# Fitting a nanobody to a helix and a strand on a bacterial ABM domain protein

An exposed stretch of β-strand offers backbone hydrogen bonds, but only to a partner that lines up with it precisely. On this bacterial ABM domain-containing protein, such a strand lies beside a helix bearing both greasy and charged side chains, so a binder has to satisfy several kinds of chemistry at once. All structures here are computed, and every effect on binding is a judgment drawn from a predicted interface rather than a measurement.

Target sequence: MAVKILIKRKFKHGNIQAASRFVINNRSGAMQQPGYISSETLRSIDDKDKILVVSMWENMEAWEAWKNSEIRKANVAELNDYLIGEAEYERYSLGLPLE

Starting nanobody: QVQLQESGGGLVQAGGSLRLSCAASGSTFSELDLGWYRQAPGKLRELVAAIDPGGSTYYADSVKGRFTISRDNAKNTVYLQMNSLKAEDTAVYYCNALEEQGWSNRRYWGQGTQVTVSS

The two are predicted to dock like this:
């Protein structure tokens, strides 16, 4: 079952430009993974320091394989230096629960 | 929405050749990154060859010198010429397209075509 993963990041003021290559590296790495479907990188209209990444994966196993890869973990560790707090993850499947 | 349809698979003897075709619709073909992946039973899907909009190509080491990817933008078709086929090339071959618009990206897959190499 396909899943959508939302990754919410709050950057230290003015740091998005300096962190941009790590955001791009995560995007490029994800696009190469088995089970990747799509992704969007969005800037918050209301908070210039907030970025939302929305990605879609064939299943949770595909997302978790990427999330837990050494390549992603290393790049996220570098990216964390630019953030206020930690990234927030939300996971969604399509549709409404029926019954 | 990009739709991909593979053809040209089949049974071939080792040392033989096949040419796979993949017809694309639903997007500006000339702007797509295109590729061929393969998956043998019980194995992970692996990239075999890729070609970008500018014509630059990539090949997996296992197929270099034997396989050639090409594209015909007038026919919205990507090809994989497979020469000197080996038993280890037996797999389902999937056409792939990446529609890349910077911060909004989507990968599309065909349904696959079986290639079987007999010894």
């Amino acid at each position: 079952m396909a899943v959508k993963i939302l990754i919410k990041r709050k950057f230290k003021h003015g740091n998005i430009q300096a962190a941009s290559r790590f955001v791009i590296n995560n995007r490029s790495g994800a696009m190469q993974q088995p089970g990747y479907i799509s992704s969007e990188t969005l800037r918050s209209i209301d908070d210039k320091d907030k970025i939302l990444v929305v990605s879609m994966w064939e299943n949770m196993e595909a997302w978790e394989a990427w999330k837990n890869s050494e390549i992603r973990k290393a790049n996220v560790a570098e990216l964390n230096d630019y953030l206020i707090g930690e990234a927030e993850y939300e996971r969604y499947s399509l549709g409404l629960p029926l019954e | 929405q990009v739709q991909l349809q593979e053809s040209g698979g089949g049974l071939v003897q080792a040392g033989g050749s096949l040419r796979l075709s993949c017809a694309a619709s639903g997007s500006t073909f000339s702007e797509l990154d295109l590729g061929w992946y393969r998956q043998a039973p019980g194995k992970l899907r692996e990239l075999v060859a890729a070609i970008d909009p500018g014509g630059s190509t990539y090949y997996a080491d296992s197929v270099k010198g034997r396989f050639t990817i090409s594209r015909d933008n007038a026919k919205n078709t990507v090809y994989l010429q497979m020469n000197s086929l080996k038993a280890e090339d037996t797999a389902v071959y999937y056409c792939n397209a990446l529609e890349e618009q910077g911060w909004s990206n989507r990968r599309y897959w065909g349904q696959g075509t079986q290639v079987t190499v007999s010894s």

Residues are numbered sequentially along each chain, not by an antibody scheme.

The starting nanobody, our first working design, relies mainly on its CDR3 loop. Its Trp103, Asn105 and Arg107 pair backbone to backbone with target Thr41, Ser39 and Ile37, respectively. The loop also reaches Ile24, Arg27 and Met31 on the target helix.

## Glu100Arg/Ser104Ile

With these CDR3 changes, predicted binding is reduced. Binder Glu100 only grazes target Met31, as Ser104 does target Ser39 and Glu40, yet the candidate cannot be placed reliably. Such light contacts explain little, though reversing a charge near target Arg27 may be unfavorable. Neither change is kept.

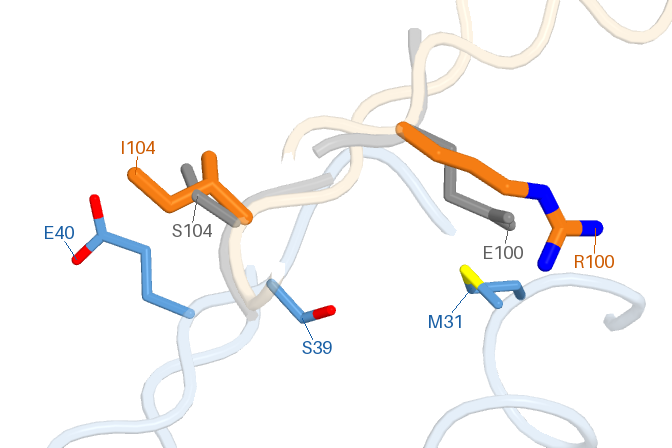
Glu100Arg/Ser104Ile, with old side chains in gray, new ones in orange, and target Met31, Ser39 and Glu40 in blue. Dashes in these pictures mark polar contacts in a single prediction; the text counts only contacts that most of the models share.

## Trp103Tyr/Asn105Arg

This CDR3 pair is predicted to bind worse. In the working design, Trp103 lies against target Ile24, Arg27 and Thr41, and Asn105 against target Met31. No dependable arrangement emerges for the candidate. Shrinking one strand-pairing residue while lengthening another may unsettle the loop, and the starting sequence stays.

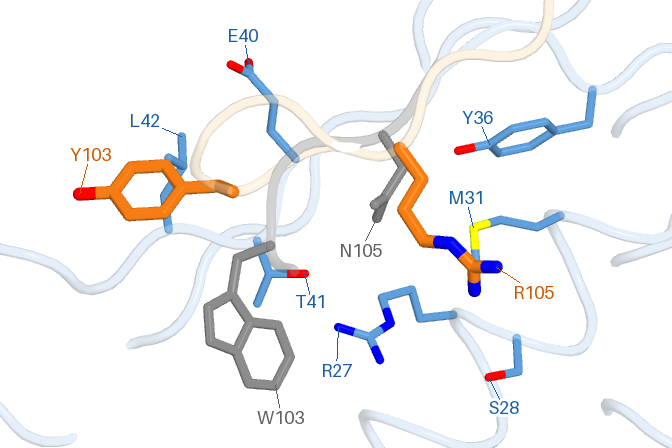
Trp103Tyr/Asn105Arg overlaid on the earlier design's pose, near target Arg27, Met31, Tyr36 and Thr41.

## Tyr58Ile/Asn105Arg

Computed binding goes down when the same arginine comes with a CDR2 change. Binder Tyr58 has no steady contact to lose, whereas Asn105 hydrogen-bonds to target Tyr36 and Ser39. The candidate's placement is uncertain, and it is dropped. Arg105 is common to this setback and the previous one, suggesting a poor fit in these particular sequences.

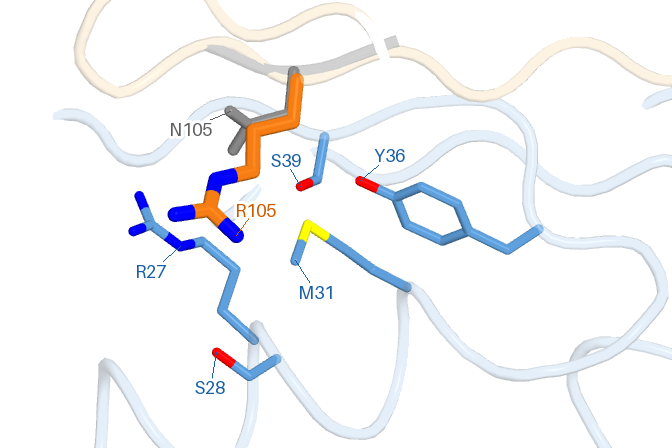
Asn105Arg beside target Arg27, Met31, Tyr36 and Ser39.

## Tyr58Ile/Leu98Ile

Predicted binding is improved by this pairing of CDR2 and CDR3 changes. Binder Ile58 now brushes target Gln32, and Ile98 rests on target Met31 as leucine did. Binder Tyr37, in the framework, gains a hydrogen bond to the backbone of target Gln32 and packing against Pro34, while binder Arg107 reaches the backbone of target Gln33.

In exchange, binder Arg45 loses its salt bridge to target Glu58, and binder Arg106 its packing on target Ile37. The branched isoleucines may let the nanobody settle differently against the helix end. Both enter the working design.

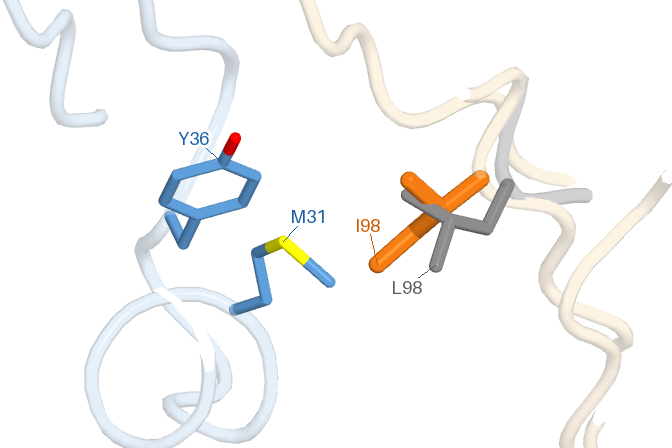
Leu98Ile next to target Met31 and Tyr36.

## Gly54Asp/Trp103Tyr

Here predicted binding is essentially unchanged. Binder position 54, in CDR2, makes no lasting contact with either side chain. Binder Tyr103 retains the backbone bond and packing with target Thr41 but gives up tryptophan's packing on Ile24 and Arg27. A smaller aromatic ring seems adequate in this setting, but the working design stays as it is.

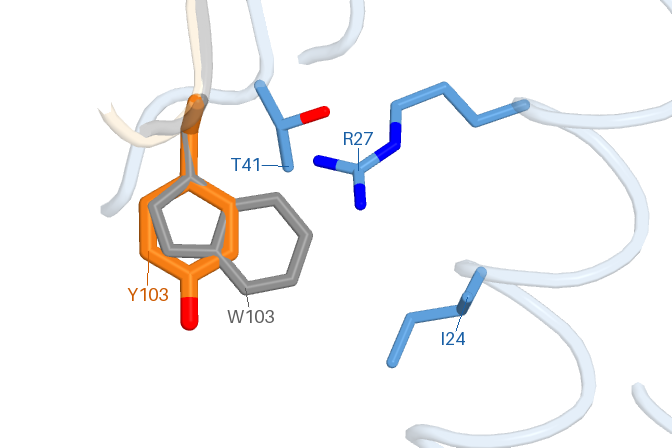
Trp103Tyr with target Ile24, Arg27 and Thr41.

## Ile98Trp/Asn105Lys

This candidate is expected to be a much weaker binder. Binder Ile98 and Asn105 both lean on target Met31, and once they are replaced no trustworthy complex is found. A bulky indole and a long, charged lysine may crowd the space around that methionine. The pair is discarded.

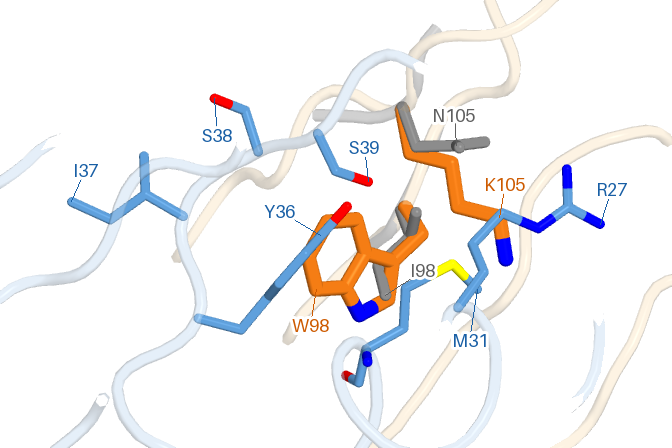
Ile98Trp/Asn105Lys superimposed on the earlier design's pose, with target Arg27, Met31, Tyr36 and Ser39.

## Ile58Tyr/Glu100Leu/Ser104Trp

Computed binding falls sharply with these changes. In the working design, Ile58 lightly touches target Gln32, Glu100 skims target Met31, and Ser104 skims target Ser39 and Glu40. The candidate has no well-defined position. Again, removing the acid at 100 while enlarging 104 goes badly, although the return to Tyr58 may contribute. None is carried forward.

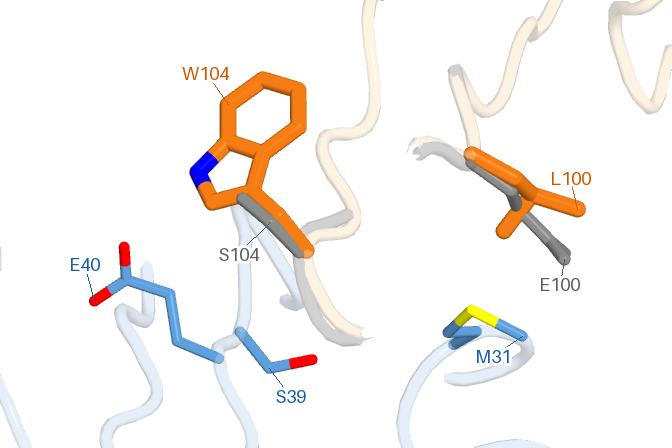
Glu100Leu and Ser104Trp near target Met31, Ser39 and Glu40.

## Pro53Ser/Gly54Asp/Asn105Arg

This combination is predicted to bind far better. Binder Arg105 keeps the backbone pairing with target Ser39, but lies against Arg27 where asparagine lay against Met31. In CDR2, Ser53 just reaches target Arg27, while Asp54 has no steady partner. Binder Asp33 now packs against target Arg27, binder Tyr37 bonds to the backbone of target Met31, and binder Leu47 meets target Gln32. Binder Trp103 and Arg107 lose their packing on target Arg27 and Tyr36, respectively.

Arginines can stack when nearby acids offset their charge, a role binder Asp33 may play. Since Arg105 appeared in weaker candidates earlier, its value probably depends on its surroundings, perhaps the altered CDR2 or Ile98. All three changes join the working design.

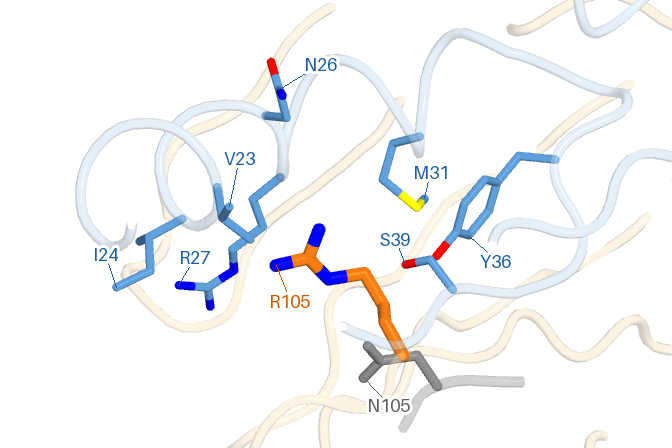
Asn105Arg among target Val23, Arg27, Met31 and Ser39.

## Glu31Asp/Ile98Leu

Predicted binding is much weaker after these conservative changes. Binder Glu31, in CDR1, has only glancing contact with target Arg27, whereas Ile98 nestles against target Ala30, Met31 and Tyr36. The candidate cannot be positioned with confidence. Leucine branches farther from the backbone than isoleucine and may fit this patch less well, though its effect is not isolated. The working design is retained.

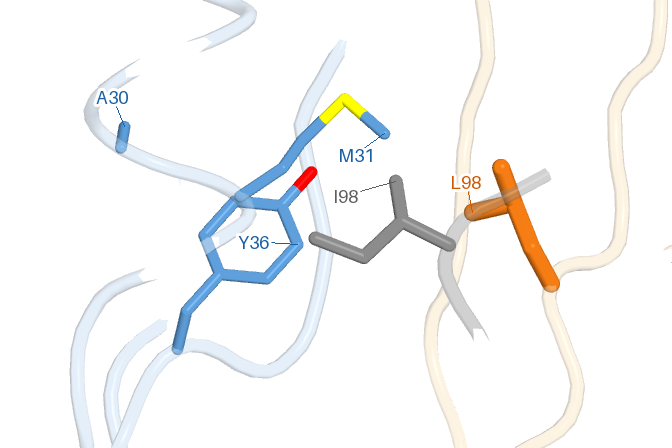
Ile98Leu against target Ala30, Met31 and Tyr36.

## Ile98Leu/Trp103Phe/Arg105Asn

These CDR3 changes greatly reduce predicted binding. The nanobody shifts, and Leu98 keeps target Met31 but loses Ala30 and Tyr36. Binder Phe103 holds target Thr41 without tryptophan's reach to Ser20 and Val23, and binder Asn105 trades target Arg27 for Met31 and Tyr36.

Binder Gly102 gains a hydrogen bond to target Arg27, but binder Asp33 stops packing there, and binder Tyr37 loses its contacts with target Met31 and Pro34. Strand pairing survives at positions 103 and 105, so the cost probably lies in a looser hold on the helix. The candidate is set aside.

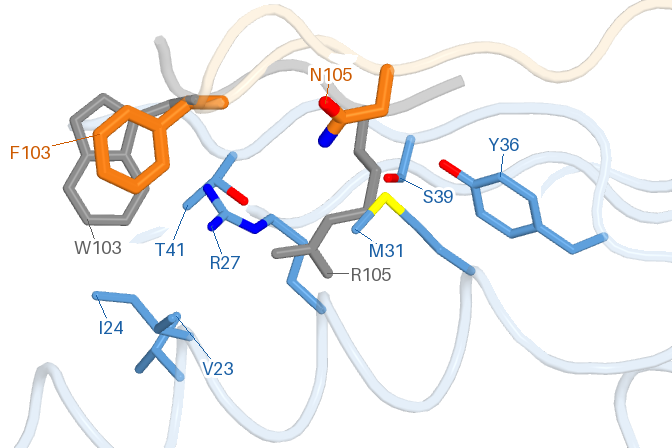
Trp103Phe and Arg105Asn with target Val23, Arg27, Met31, Ser39 and Thr41.

## Arg105Lys/Arg107Asn

Replacing both arginines gives a candidate predicted to bind far worse. Binder Arg107 hydrogen-bonds to the backbone of target Ala30, Met31, Gln33 and Pro34, where the helix ends, and Arg105 rests on target Arg27. No reliable binding mode remains. Asparagine is probably too short to cap the helix, and lysine lacks arginine's flat stacking surface. Both arginines stay.

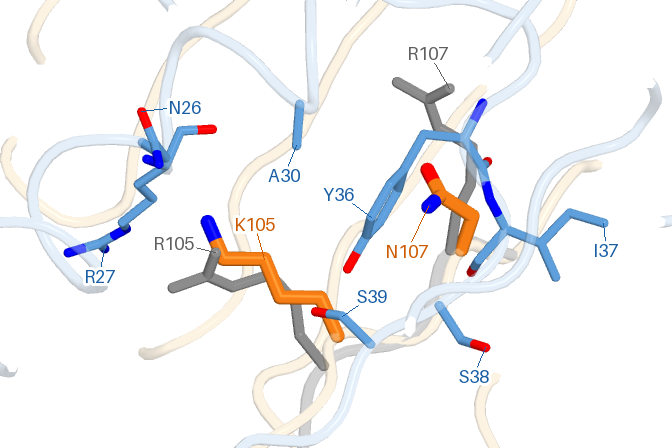
Arg105Lys/Arg107Asn laid onto the earlier design's pose, beside target Arg27, Ala30, Ile37 and Ser39.

## Gly35Met/Ile98Asp/Arg105Tyr

Computed binding drops steeply for this set. Binder Gly35, in CDR1, sits at the fringe of target Met31, Ile98 covers the nonpolar patch there, and Arg105 adjoins target Arg27. The new contacts cannot be read from so uncertain a complex. Burying an aspartate would be costly, and methionine or tyrosine could add crowding. Nothing is kept.

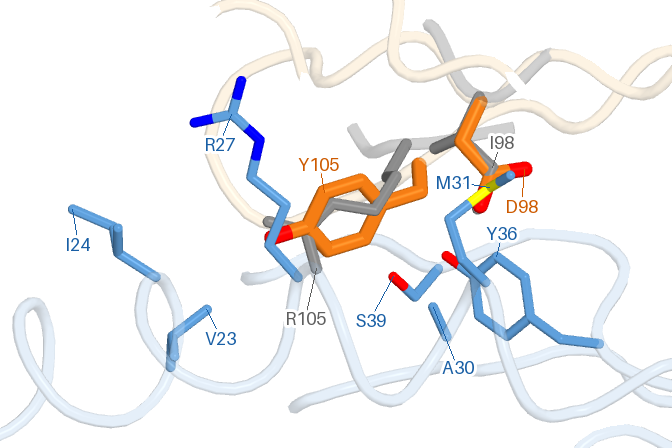
Ile98Asp and Arg105Tyr placed on the earlier design's pose, with target Arg27, Ala30, Met31 and Tyr36.

## Trp103Tyr/Arg105Ile/Arg107Lys

A much weaker binder is expected from this trio. All three binder positions pair with the target strand while their side chains reach the helix, and the candidate finds no convincing placement. Tyr103 was tolerated in an earlier setting, so suspicion falls more on losing the arginines, whose hydrogen bonding isoleucine and lysine cannot reproduce. The working design stands.

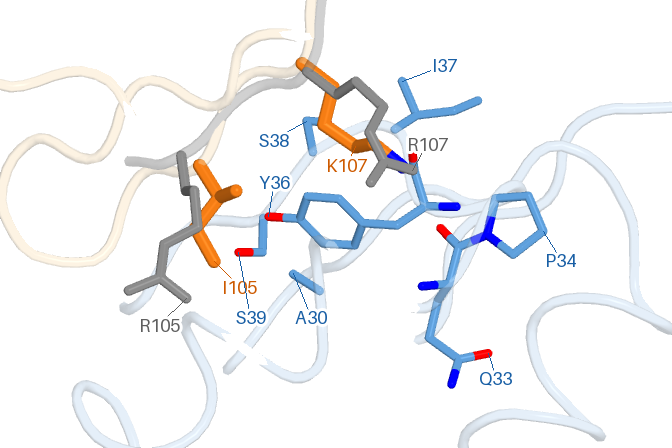
Arg105Ile and Arg107Lys overlaid on the earlier design's pose, near target Ala30, Gln33, Pro34, Ile37 and Ser39.

## Asn96Phe/Trp103Ser

Predicted binding is greatly reduced by these CDR3 changes. Binder Asn96 scarcely meets target Met31, while Trp103 spans target Ser20, Val23 and Thr41. The candidate's orientation is unresolved. Serine probably leaves the space between helix and strand unfilled, and phenylalanine may be too large near Met31. Neither is adopted.

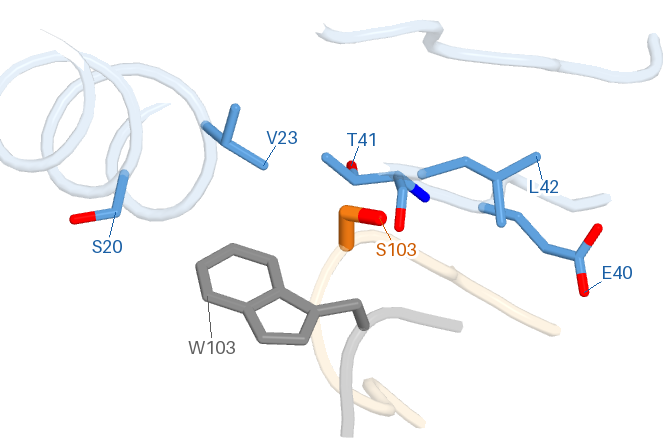
Trp103Ser superimposed on the earlier design's pose, with target Ser20, Val23 and Thr41.

## Asp33Gln/Leu34Lys/Ser53Asp

With these changes to CDR1 and CDR2, predicted binding is weaker. Binder Asp33 forms a salt bridge with target Arg27, whereas neutral Gln33 merely brushes target Met31 and Gln32. Binder Lys34 and Asp53 lose their predecessors' faint contacts. Binder Leu32 gains packing on target Met31, but binder Tyr37 and Ala50 lose contacts there, as Leu47 does at target Gln32.

Binder Arg105 now sits close to the like charge of target Arg27, which supports the idea that Asp33 offsets their repulsion. The changes are dropped.

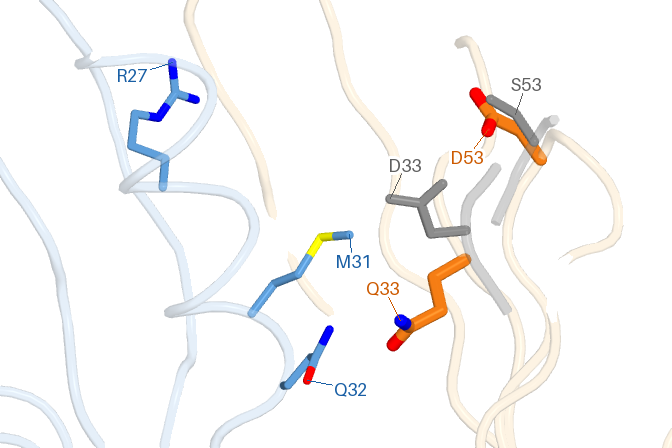
Asp33Gln and Ser53Asp with target Arg27, Met31 and Gln32.

## Glu31Asp/Asn96Thr

Computed binding goes up with this pair. Binder Asp31 touches target Arg27 as lightly as glutamate did, but Thr96 packs against target Met31, which asparagine only grazed. Binder Arg107 gains packing on target Tyr36 and Ile37, while binder Asp33 loses packing on target Arg27 but keeps the salt bridge. Threonine's methyl group plausibly suits the methionine, though the credit cannot be divided. Both changes are kept.

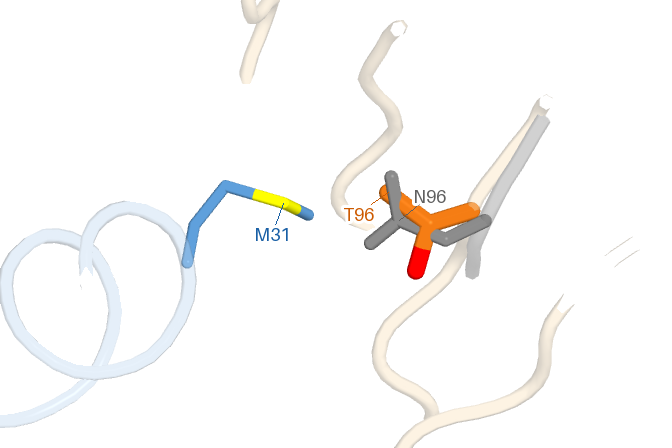
Asn96Thr beside target Met31.

## The resulting design

This last working design is the best overall and is predicted to bind far better than the start, with a confidently modelled interface. It carries Glu31Asp/Pro53Ser/Gly54Asp/Tyr58Ile/Asn96Thr/Leu98Ile/Asn105Arg.

Final nanobody: QVQLQESGGGLVQAGGSLRLSCAASGSTFSDLDLGWYRQAPGKLRELVAAIDSDGSTIYADSVKGRFTISRDNAKNTVYLQMNSLKAEDTAVYYCTAIEEQGWSRRRYWGQGTQVTVSS

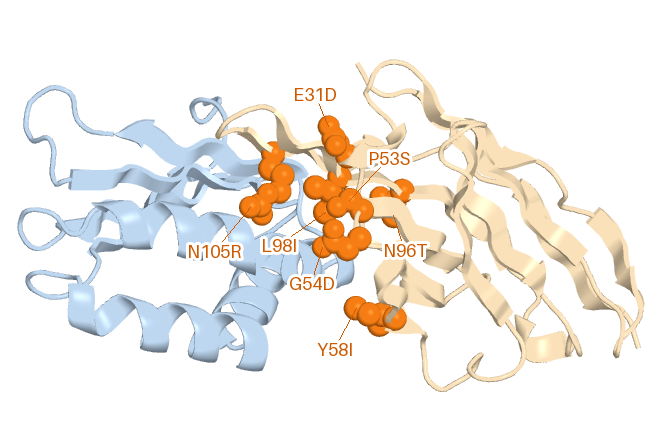
The whole final complex, with the target in pale blue, the binder in pale orange and the side chains that differ from the start as orange spheres.

## What this target wants from a binder

The predictions favor a CDR3 whose backbone pairs with the target strand at binder positions 103, 105 and 107 while its side chains grip the helix. Position 103 suits a large aromatic, with tryptophan reaching farthest. Arginine suits 107, where it bonds to the backbone at the helix end. It also suits 105 in the final setting, where binder Asp33 and Glu100 form salt bridges with the neighboring target Arg27.

Around target Met31, the predictions favor compact, β-branched side chains, namely binder Ile98 and Thr96. Binder Tyr37, Leu47 and Ile58 extend the interface around target Gln32, with a hydrogen-bonding ring and aliphatic packing.

They argue against bulky rings or charge at binder position 98, a large ring at 96, a tiny residue at 103, added bulk at 104, and loss of the acids beside target Arg27 or of the arginines at 105 and 107. Every candidate combines changes, so each preference is an inference, and a residue disfavored in one setting can deserve another try once its neighbors change.